The target is a DUF2007 domain-containing protein from Pseudomonadota.

Target sequence: MRVVLTSNNLVQLSFLTALLADAGIEAIVLDTHTSIAEGSAGAIPRRLMVESDDFDRACAVLRDAGEL

Starting nanobody, numbered sequentially along the chain: QVQLQESGGGLVQPGGSLRLSCAASGGTLSDGNTSWVRQAPGEGREWVSSILRNGDRTFYADSVKGRFTIARDNVKNTLYLLMDSLKSDDTAVYYCAKGERVGGEPSEMHWGQGTQVTVSS

Structure prediction before any mutation:
Amino acid sequence: MRVVLTSNNLVQLSFLTALLADAGIEAIVLDTHTSIAEGSAGAIPRRLMVESDDFDRACAVLRDAGEL
Amino acid sequence: QVQLQESGGGLVQPGGSLRLSCAASGGTLSDGNTSWVRQAPGEGREWVSSILRNGDRTFYADSVKGRFTIARDNVKNTLYLLMDSLKSDDTAVYYCAKGERVGGEPSEMHWGQGTQVTVSS
Repeated sequence: MRVVLTSNNLVQLSFLTALLADAGIEAIVLDTHTSIAEGSAGAIPRRLMVESDDFDRACAVLRDAGEL
Repeated sequence: QVQLQESGGGLVQPGGSLRLSCAASGGTLSDGNTSWVRQAPGEGREWVSSILRNGDRTFYADSVKGRFTIARDNVKNTLYLLMDSLKSDDTAVYYCAKGERVGGEPSEMHWGQGTQVTVSS
């Protein structure tokens, strides 16, 4: 799995997941729920991840849609 | 600068239907990506559906796929969300949004004031 982007914007992440799915690319979002430093300033961004074999294609799909 | 105003919300029974409207003034909807985003009480904003500036590409969150339909009428400069088979989990304030990117930061987008949808028996 490789990280395509990190974001705190759940609207963005949900849309990008749907955009990739439309292109036949499975993506997962790993959140920061396993907070080790809960008292830290700011949240750790969520990660949008795809299989390594899909990474270049995923980036191309997002870029073509104007989202990267 | 575009101004967006949602309407069409209300109280409906489970299994019911509603049509939301988002009228635009001071700008054109079709030159940007337009979306519906909802927020339930005590929760963050949840992306629901988008229609891209190309007009033919529509996307839906898994939670609404098959039940909701997004449409844009360029003559009326209005975005619609047709909601069928409504469930209690659909209860939220529904916002219309326009921007260069669907995934843009909220400060980079234009938002309406929202319309309340309540699904309850």

Every structure and outcome here is a computed prediction, and no binding was measured.

The first mutant carries Phe59→Val in CDR2, and its predicted affinity is higher. Phenylalanine lies against the target's Phe15, Leu19 and Asp22. Valine gives up Asp22 for Ala18, and the binder's Leu52 gains contact with Phe15. A compact aliphatic side chain may suit this nonpolar stretch of helix. This mutant becomes the working design.

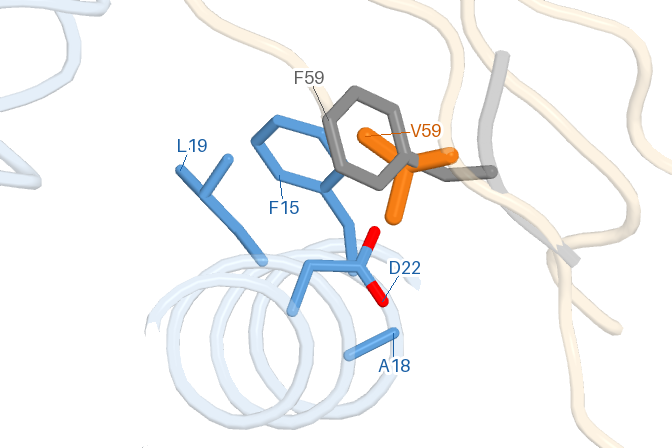
Phe59→Val, with the old side chain in gray, the new one in orange, and the target's Phe15, Ala18, Leu19 and Asp22 in blue. The close-ups each come from a single predicted structure, whose polar contacts are dashed; the text counts only contacts that most of the models share.

Arg57→Lys in CDR2 with Arg101→Thr in CDR3 is predicted to be very harmful. Where Arg57 only grazes the target, lysine rests on Leu19 and forms a salt bridge with Asp22, while Thr101 retains contact with target Glu67. However, the binder's Asn33 loses its hydrogen bond to Glu67, which may outweigh those gains. Neither swap is kept.

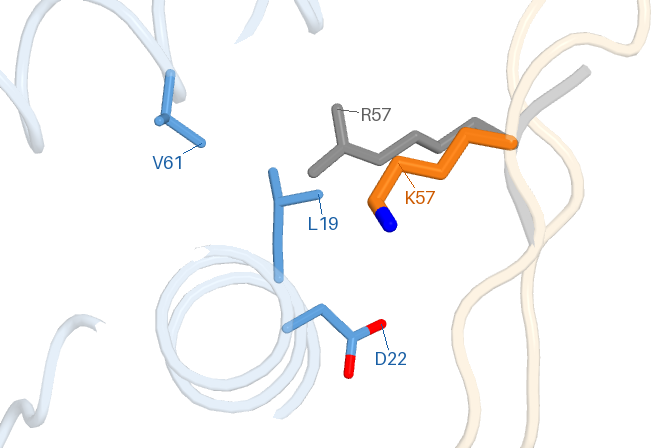
Arg57→Lys beside the target's Leu19, Asp22 and Val61.

Pairing Gly32→Ser in CDR1 with Val102→Ile in CDR3 is expected to hurt badly. Position 32 has no lasting contact in either form, and isoleucine, like valine, touches target Phe15 and hydrogen-bonds through its backbone to Glu67. The binder's Val59 leaves Phe15, but this hardly explains so large a drop. The pair is discarded.

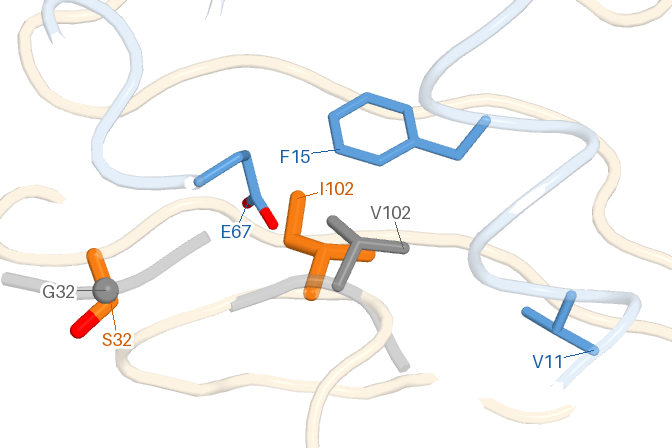
Val102→Ile and Gly32→Ser with the target's Val11, Phe15 and Glu67.

With Ser50→Phe alone, in CDR2, predicted affinity is much lower. Serine sits against target Phe15, whereas the mutant cannot be placed reliably on the target. There is probably too little room for another ring, and serine stays.

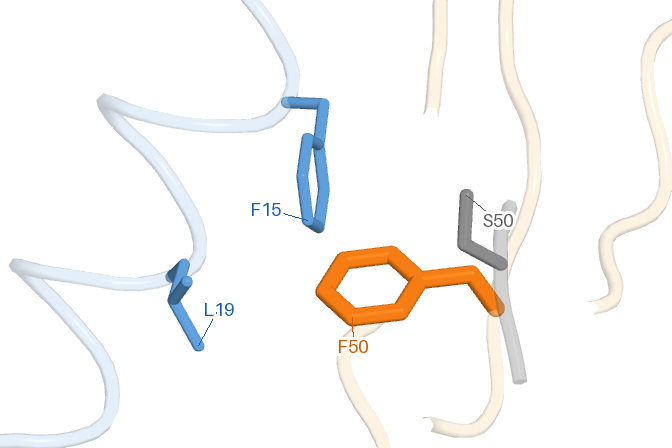
Ser50→Phe near the target's Phe15 and Leu19.

Gly103→Asp and Met109→Trp, both in CDR3, are together predicted to be helpful. Met109 has no stable contact, but tryptophan reaches the target's Val11 and Gln12. Position 103 loses its backbone hydrogen bond to target Asn9. Elsewhere, binder Asn33 meets target Phe15 as Val59 and Val102 leave it, binder Arg53 bonds to the backbone of target Asp64, and binder Arg101 parts from Glu67. Burial of the broad indole ring plausibly pays for the losses, although neither swap is tested alone. Both enter the working design.

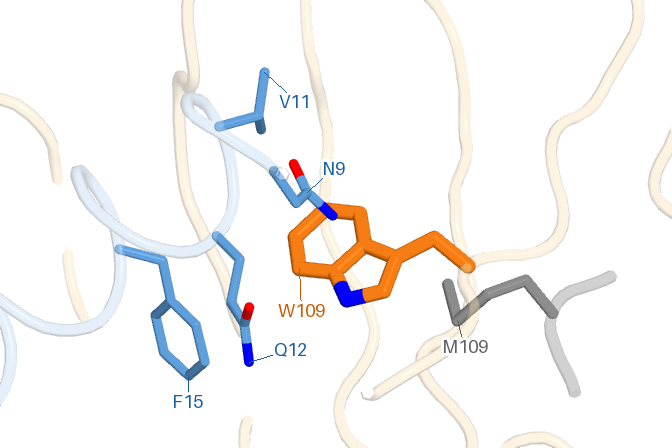
Met109→Trp with the target's Asn9, Val11, Gln12 and Phe15.

The next mutant combines Asn33→Asp in CDR1 with Ser107→Asn in CDR3, and predicted affinity is far lower. Asn33 hydrogen-bonds to the target's Glu67 and the backbone of Ala65. Aspartate lacks the donor amide and brings a negative charge close to Glu67, a likely penalty. Asn107 bonds to Glu67, which serine only brushes, but this does not rescue the pair, and it is dropped.

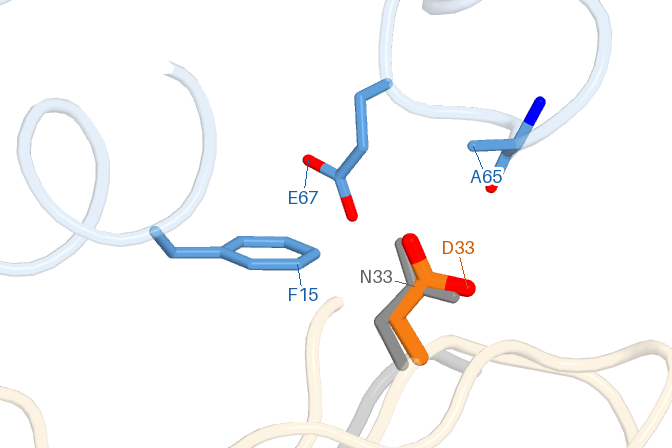
Asn33→Asp beside the target's Phe15, Ala65 and Glu67.

Val59→Lys with Trp109→His is predicted to be severely harmful and is rejected. Valine covers the target's Ala18 and Leu19, and tryptophan its Val11 and Gln12. The mutant has no dependable binding geometry, so the cause is uncertain, though a charge on a nonpolar patch and a smaller, more polar ring could both contribute.

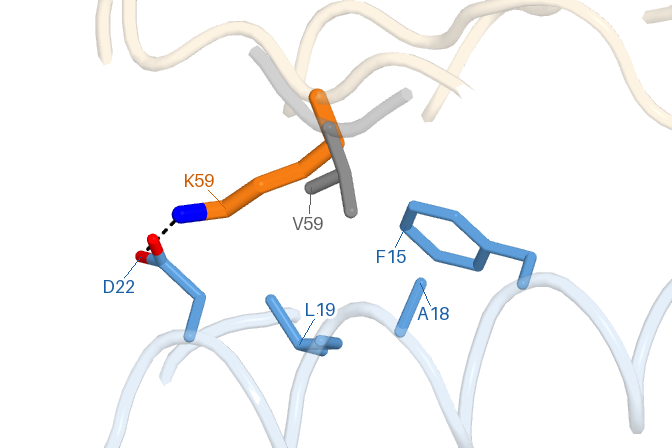
Val59→Lys with the target's Phe15, Ala18, Leu19 and Asp22.

Arg53→Tyr in CDR2 and Arg101→Pro in CDR3 are jointly expected to help. Tyrosine preserves the hydrogen bond to the backbone of target Asp64 and also leans on Ala65. Proline gives up arginine's contact with target Leu68, yet the binder's Pro106 now meets Glu67, its Ser107 backbone bonds to Asn9, and its framework Trp111 reaches Val11. Proline may act indirectly by shaping the loop, but the credit cannot be divided. Both swaps are carried forward.

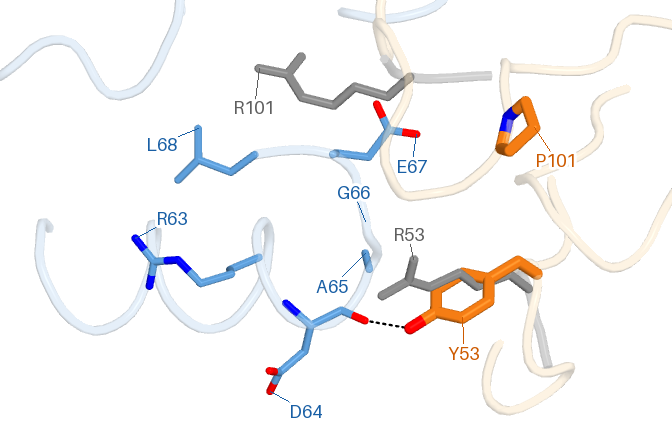
Arg53→Tyr and Arg101→Pro with the target segment from Arg63 to Leu68.

For Ser50→Gln with Tyr53→Arg, predicted affinity is much lower. Glutamine still touches target Phe15, but arginine only skims the Asp64 and Ala65 region that tyrosine holds. The binder also loses the Pro106 contact and the Ser107 hydrogen bond, suggesting that extra bulk at position 50 may alter how it sits. The working design stands.

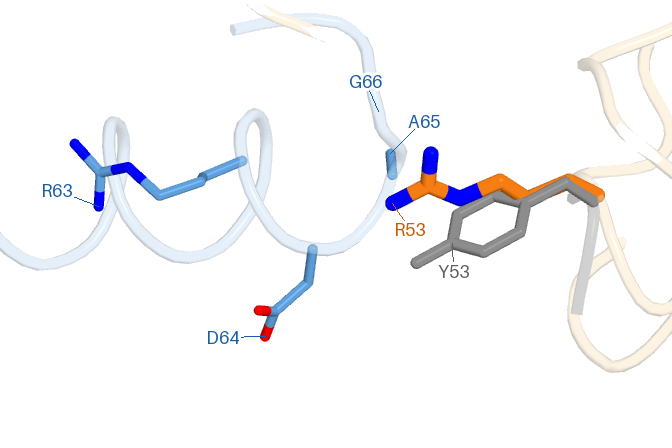
Tyr53→Arg near the target's Arg63, Asp64, Ala65 and Gly66.

Val102→Thr with Pro106→Asn is predicted to be harmful. Valine's faint contact with target Gly66 disappears, as do proline's contact with Glu67 and the bond from binder Ser107 to target Asn9. The rigid proline may help hold this part of CDR3 in place. Neither swap is retained.

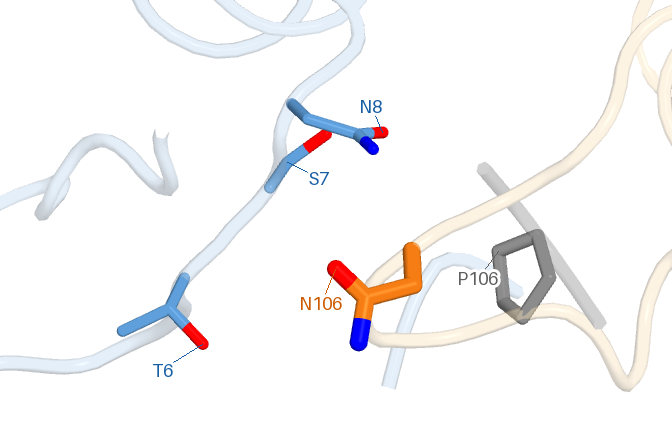
Pro106→Asn, with the old binder laid onto the new pose, near the target's Thr6, Ser7 and Asn8.

Combining Ser50→Val with Trp109→Gln is expected to hurt greatly. Valine stays against target Phe15, but glutamine replaces none of tryptophan's contacts with Asn9, Val11 and Gln12. The interactions of the binder's Pro106, Ser107 and Trp111 go too, consistent with the indole supporting its neighbours, though valine may share the blame. The mutant is set aside.

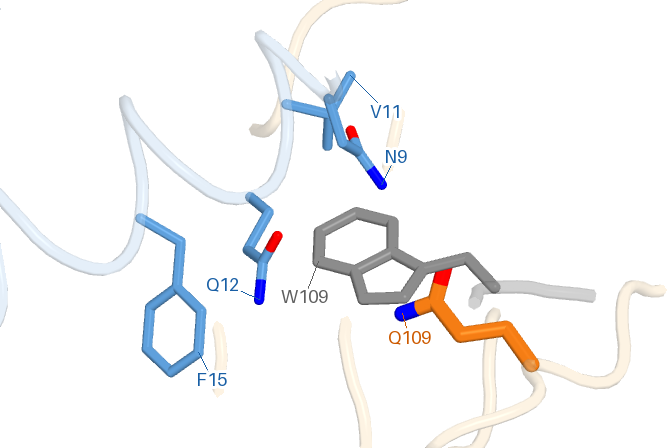
Trp109→Gln with the target's Asn9, Val11, Gln12 and Phe15.

Val59→Phe and Trp109→Met restore two starting residues, and predicted affinity is far lower. Phenylalanine spans the target's Phe15, Leu19 and Asp22, and binder Arg57 gains a salt bridge to Asp22. Methionine, however, merely brushes target Asn9, while binder Leu52 leaves Phe15 and Ser107 loses its bond. Uncovering Val11 and Gln12 at position 109 is a plausible cause. Valine and tryptophan remain.

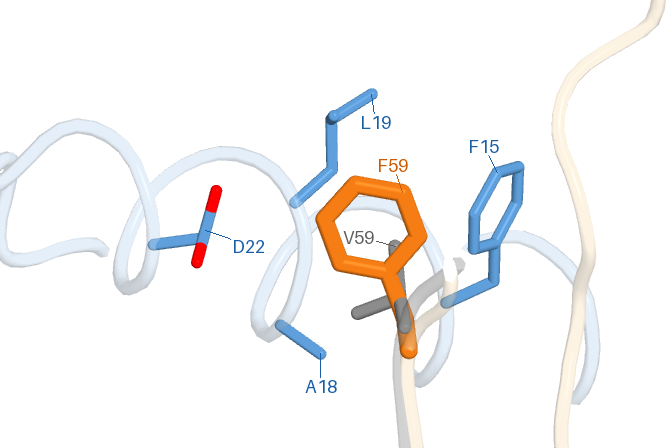
Val59→Phe beside the target's Phe15, Ala18, Leu19 and Asp22.

Ser107→Tyr with Trp109→Leu is predicted to be very harmful. Tyrosine trades the backbone bond to target Asn9 for contact with Gln12, Phe15 and Glu67, and leucine finds no steady partner where tryptophan lay. The binder shifts, losing its Pro106 and Trp111 contacts. A ring at 107 apparently cannot stand in for one at 109, and the pair is dropped.

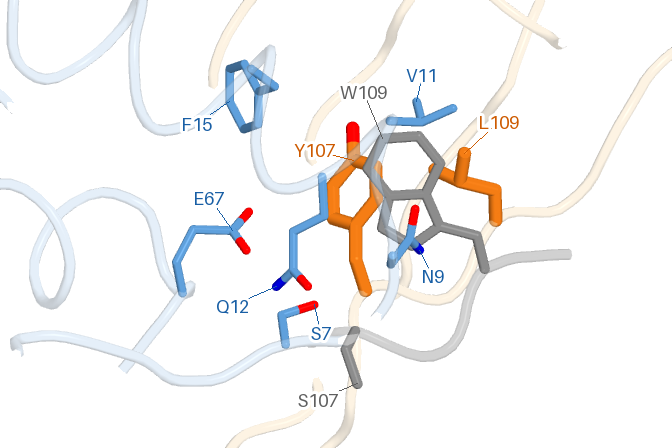
Ser107→Tyr and Trp109→Leu with the target's Ser7, Asn9, Val11, Gln12, Phe15 and Glu67.

A mutant bearing Ser50→Val and Ser107→Ile has much lower predicted affinity. Position 50 still meets target Phe15, while isoleucine rests on Glu67 and the bond to Asn9 is lost. The binder's Trp47 and Trp109 both leave target Val11, and its Pro106 leaves Glu67. Either branched side chain could be nudging the binder out of register, and both serines stay.

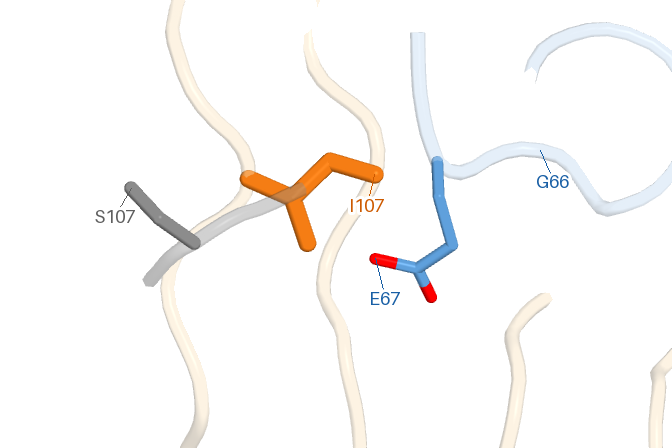
Ser107→Ile, with the old binder laid onto the new pose, near the target's Gly66 and Glu67.

Tyr53→Arg with Val59→Phe is predicted to be harmless, with no clear gain. Arginine keeps the bond to target Asp64 but not the Ala65 contact, and phenylalanine adds Phe15 and Asp22 to valine's partners. Other gains, including a salt bridge from binder Arg57 to Asp22, seem to balance losses such as the Ser107 bond. Since these swaps are tolerated together, Gln50 and Met109 become the likelier causes of the earlier drops in which they accompanied them. The working design is unchanged.

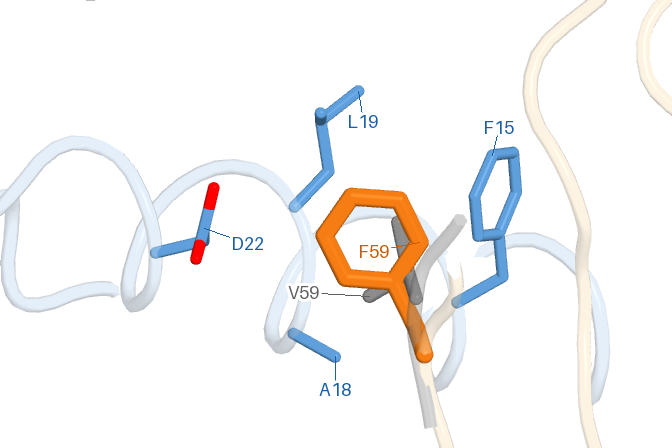
Val59→Phe with the target's Phe15, Ala18, Leu19 and Asp22.

Asn33→Tyr with Trp109→Gln is expected to hurt severely and is not kept. It removes both the amide that bonds to the target's Ala65 and Glu67 and the ring that covers Asn9, Val11 and Gln12. No trustworthy complex emerges, so the effects cannot be separated.

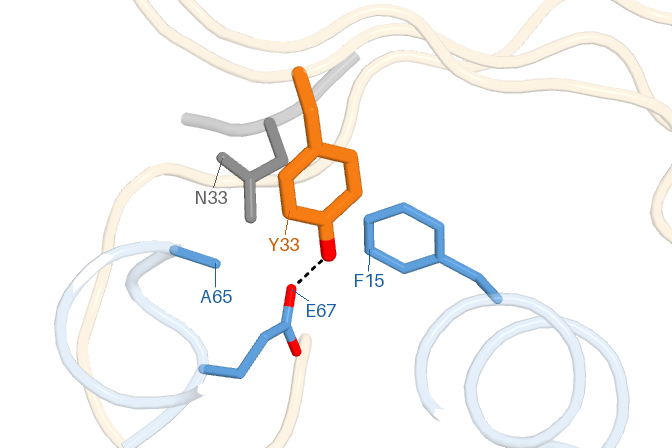
Asn33→Tyr near the target's Phe15, Ala65 and Glu67.

With Ser50→Gln and Val59→Leu, predicted affinity is far lower. Glutamine remains on target Phe15, and leucine keeps Leu19 while exchanging Ala18 for Asp22. Binder Arg57 again pairs with Asp22, but Pro106, Ser107 and Trp111 lose their holds on the target. Crowding at position 50 is again a reasonable suspect. The mutant is discarded.

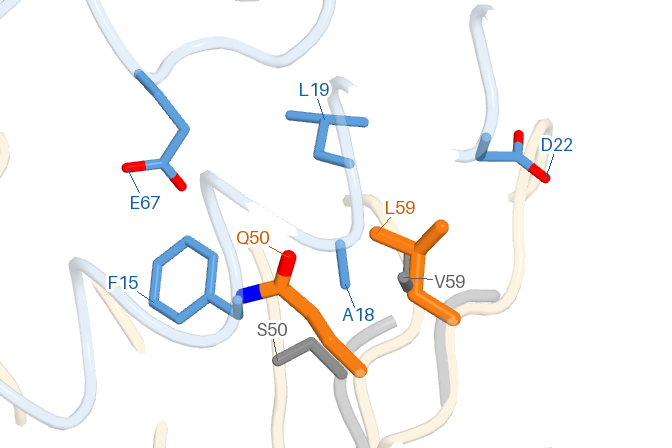
Val59→Leu and Ser50→Gln with the target's Phe15, Ala18, Leu19, Asp22 and Glu67.

Ser50→Phe with Trp109→Ser is predicted to be highly harmful, and neither swap is adopted. The binder has no reliable placement, as with Phe50 alone. Crowding target Phe15 may be enough to explain this, and removing the indole from Val11 probably adds to it.

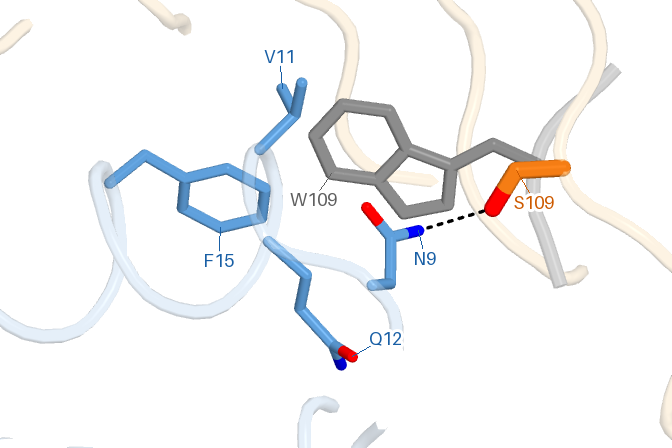
Trp109→Ser beside the target's Asn9, Val11, Gln12 and Phe15.

The best design overall is the working design carrying Arg53→Tyr, Phe59→Val, Arg101→Pro, Gly103→Asp and Met109→Trp. Its interface is modelled with confidence, and its predicted affinity is far higher than at the start.

Final sequence: QVQLQESGGGLVQPGGSLRLSCAASGGTLSDGNTSWVRQAPGEGREWVSSILYNGDRTVYADSVKGRFTIARDNVKNTLYLLMDSLKSDDTAVYYCAKGEPVDGEPSEWHWGQGTQVTVSS

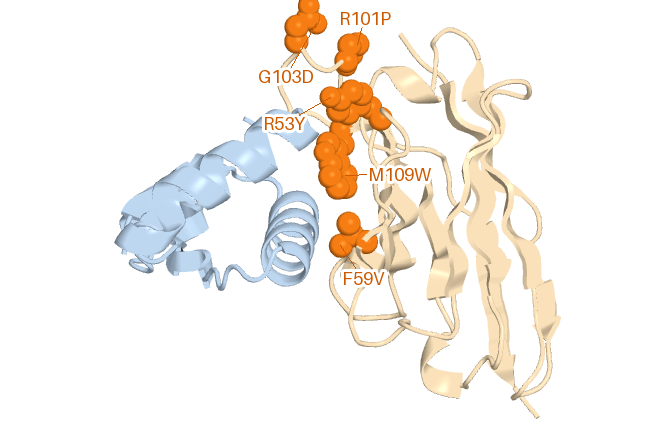
The whole final complex, with the target in pale blue, the binder in pale orange, and side chains that differ from the start as orange spheres.

The predictions favor a binder that covers the target's nonpolar helical face of Val11, Phe15, Ala18 and Leu19. The binder's framework Val37, Trp47 and Trp111 share this task with Ser50, Leu52, Val59 and Trp109. A large aromatic is favored at 109, although every replacement comes with a second swap, and a small side chain at 50. Position 59 suits valine, with phenylalanine tolerated alongside Arg53.

Around that core, the predictions favor a neutral hydrogen-bond donor at binder position 33 for the target's Ala65 and Glu67, and a donor at 53 for the Asp64 backbone. They also favor keeping Pro106 and Ser107, which lay CDR3 against the target's Glu67 and Asn9, while the binder's framework Lys65 pairs with target Asp22. They argue against bulk at 50 or 107, a smaller residue at 109, negative charge beside Glu67, and giving up established contacts for another salt bridge to Asp22.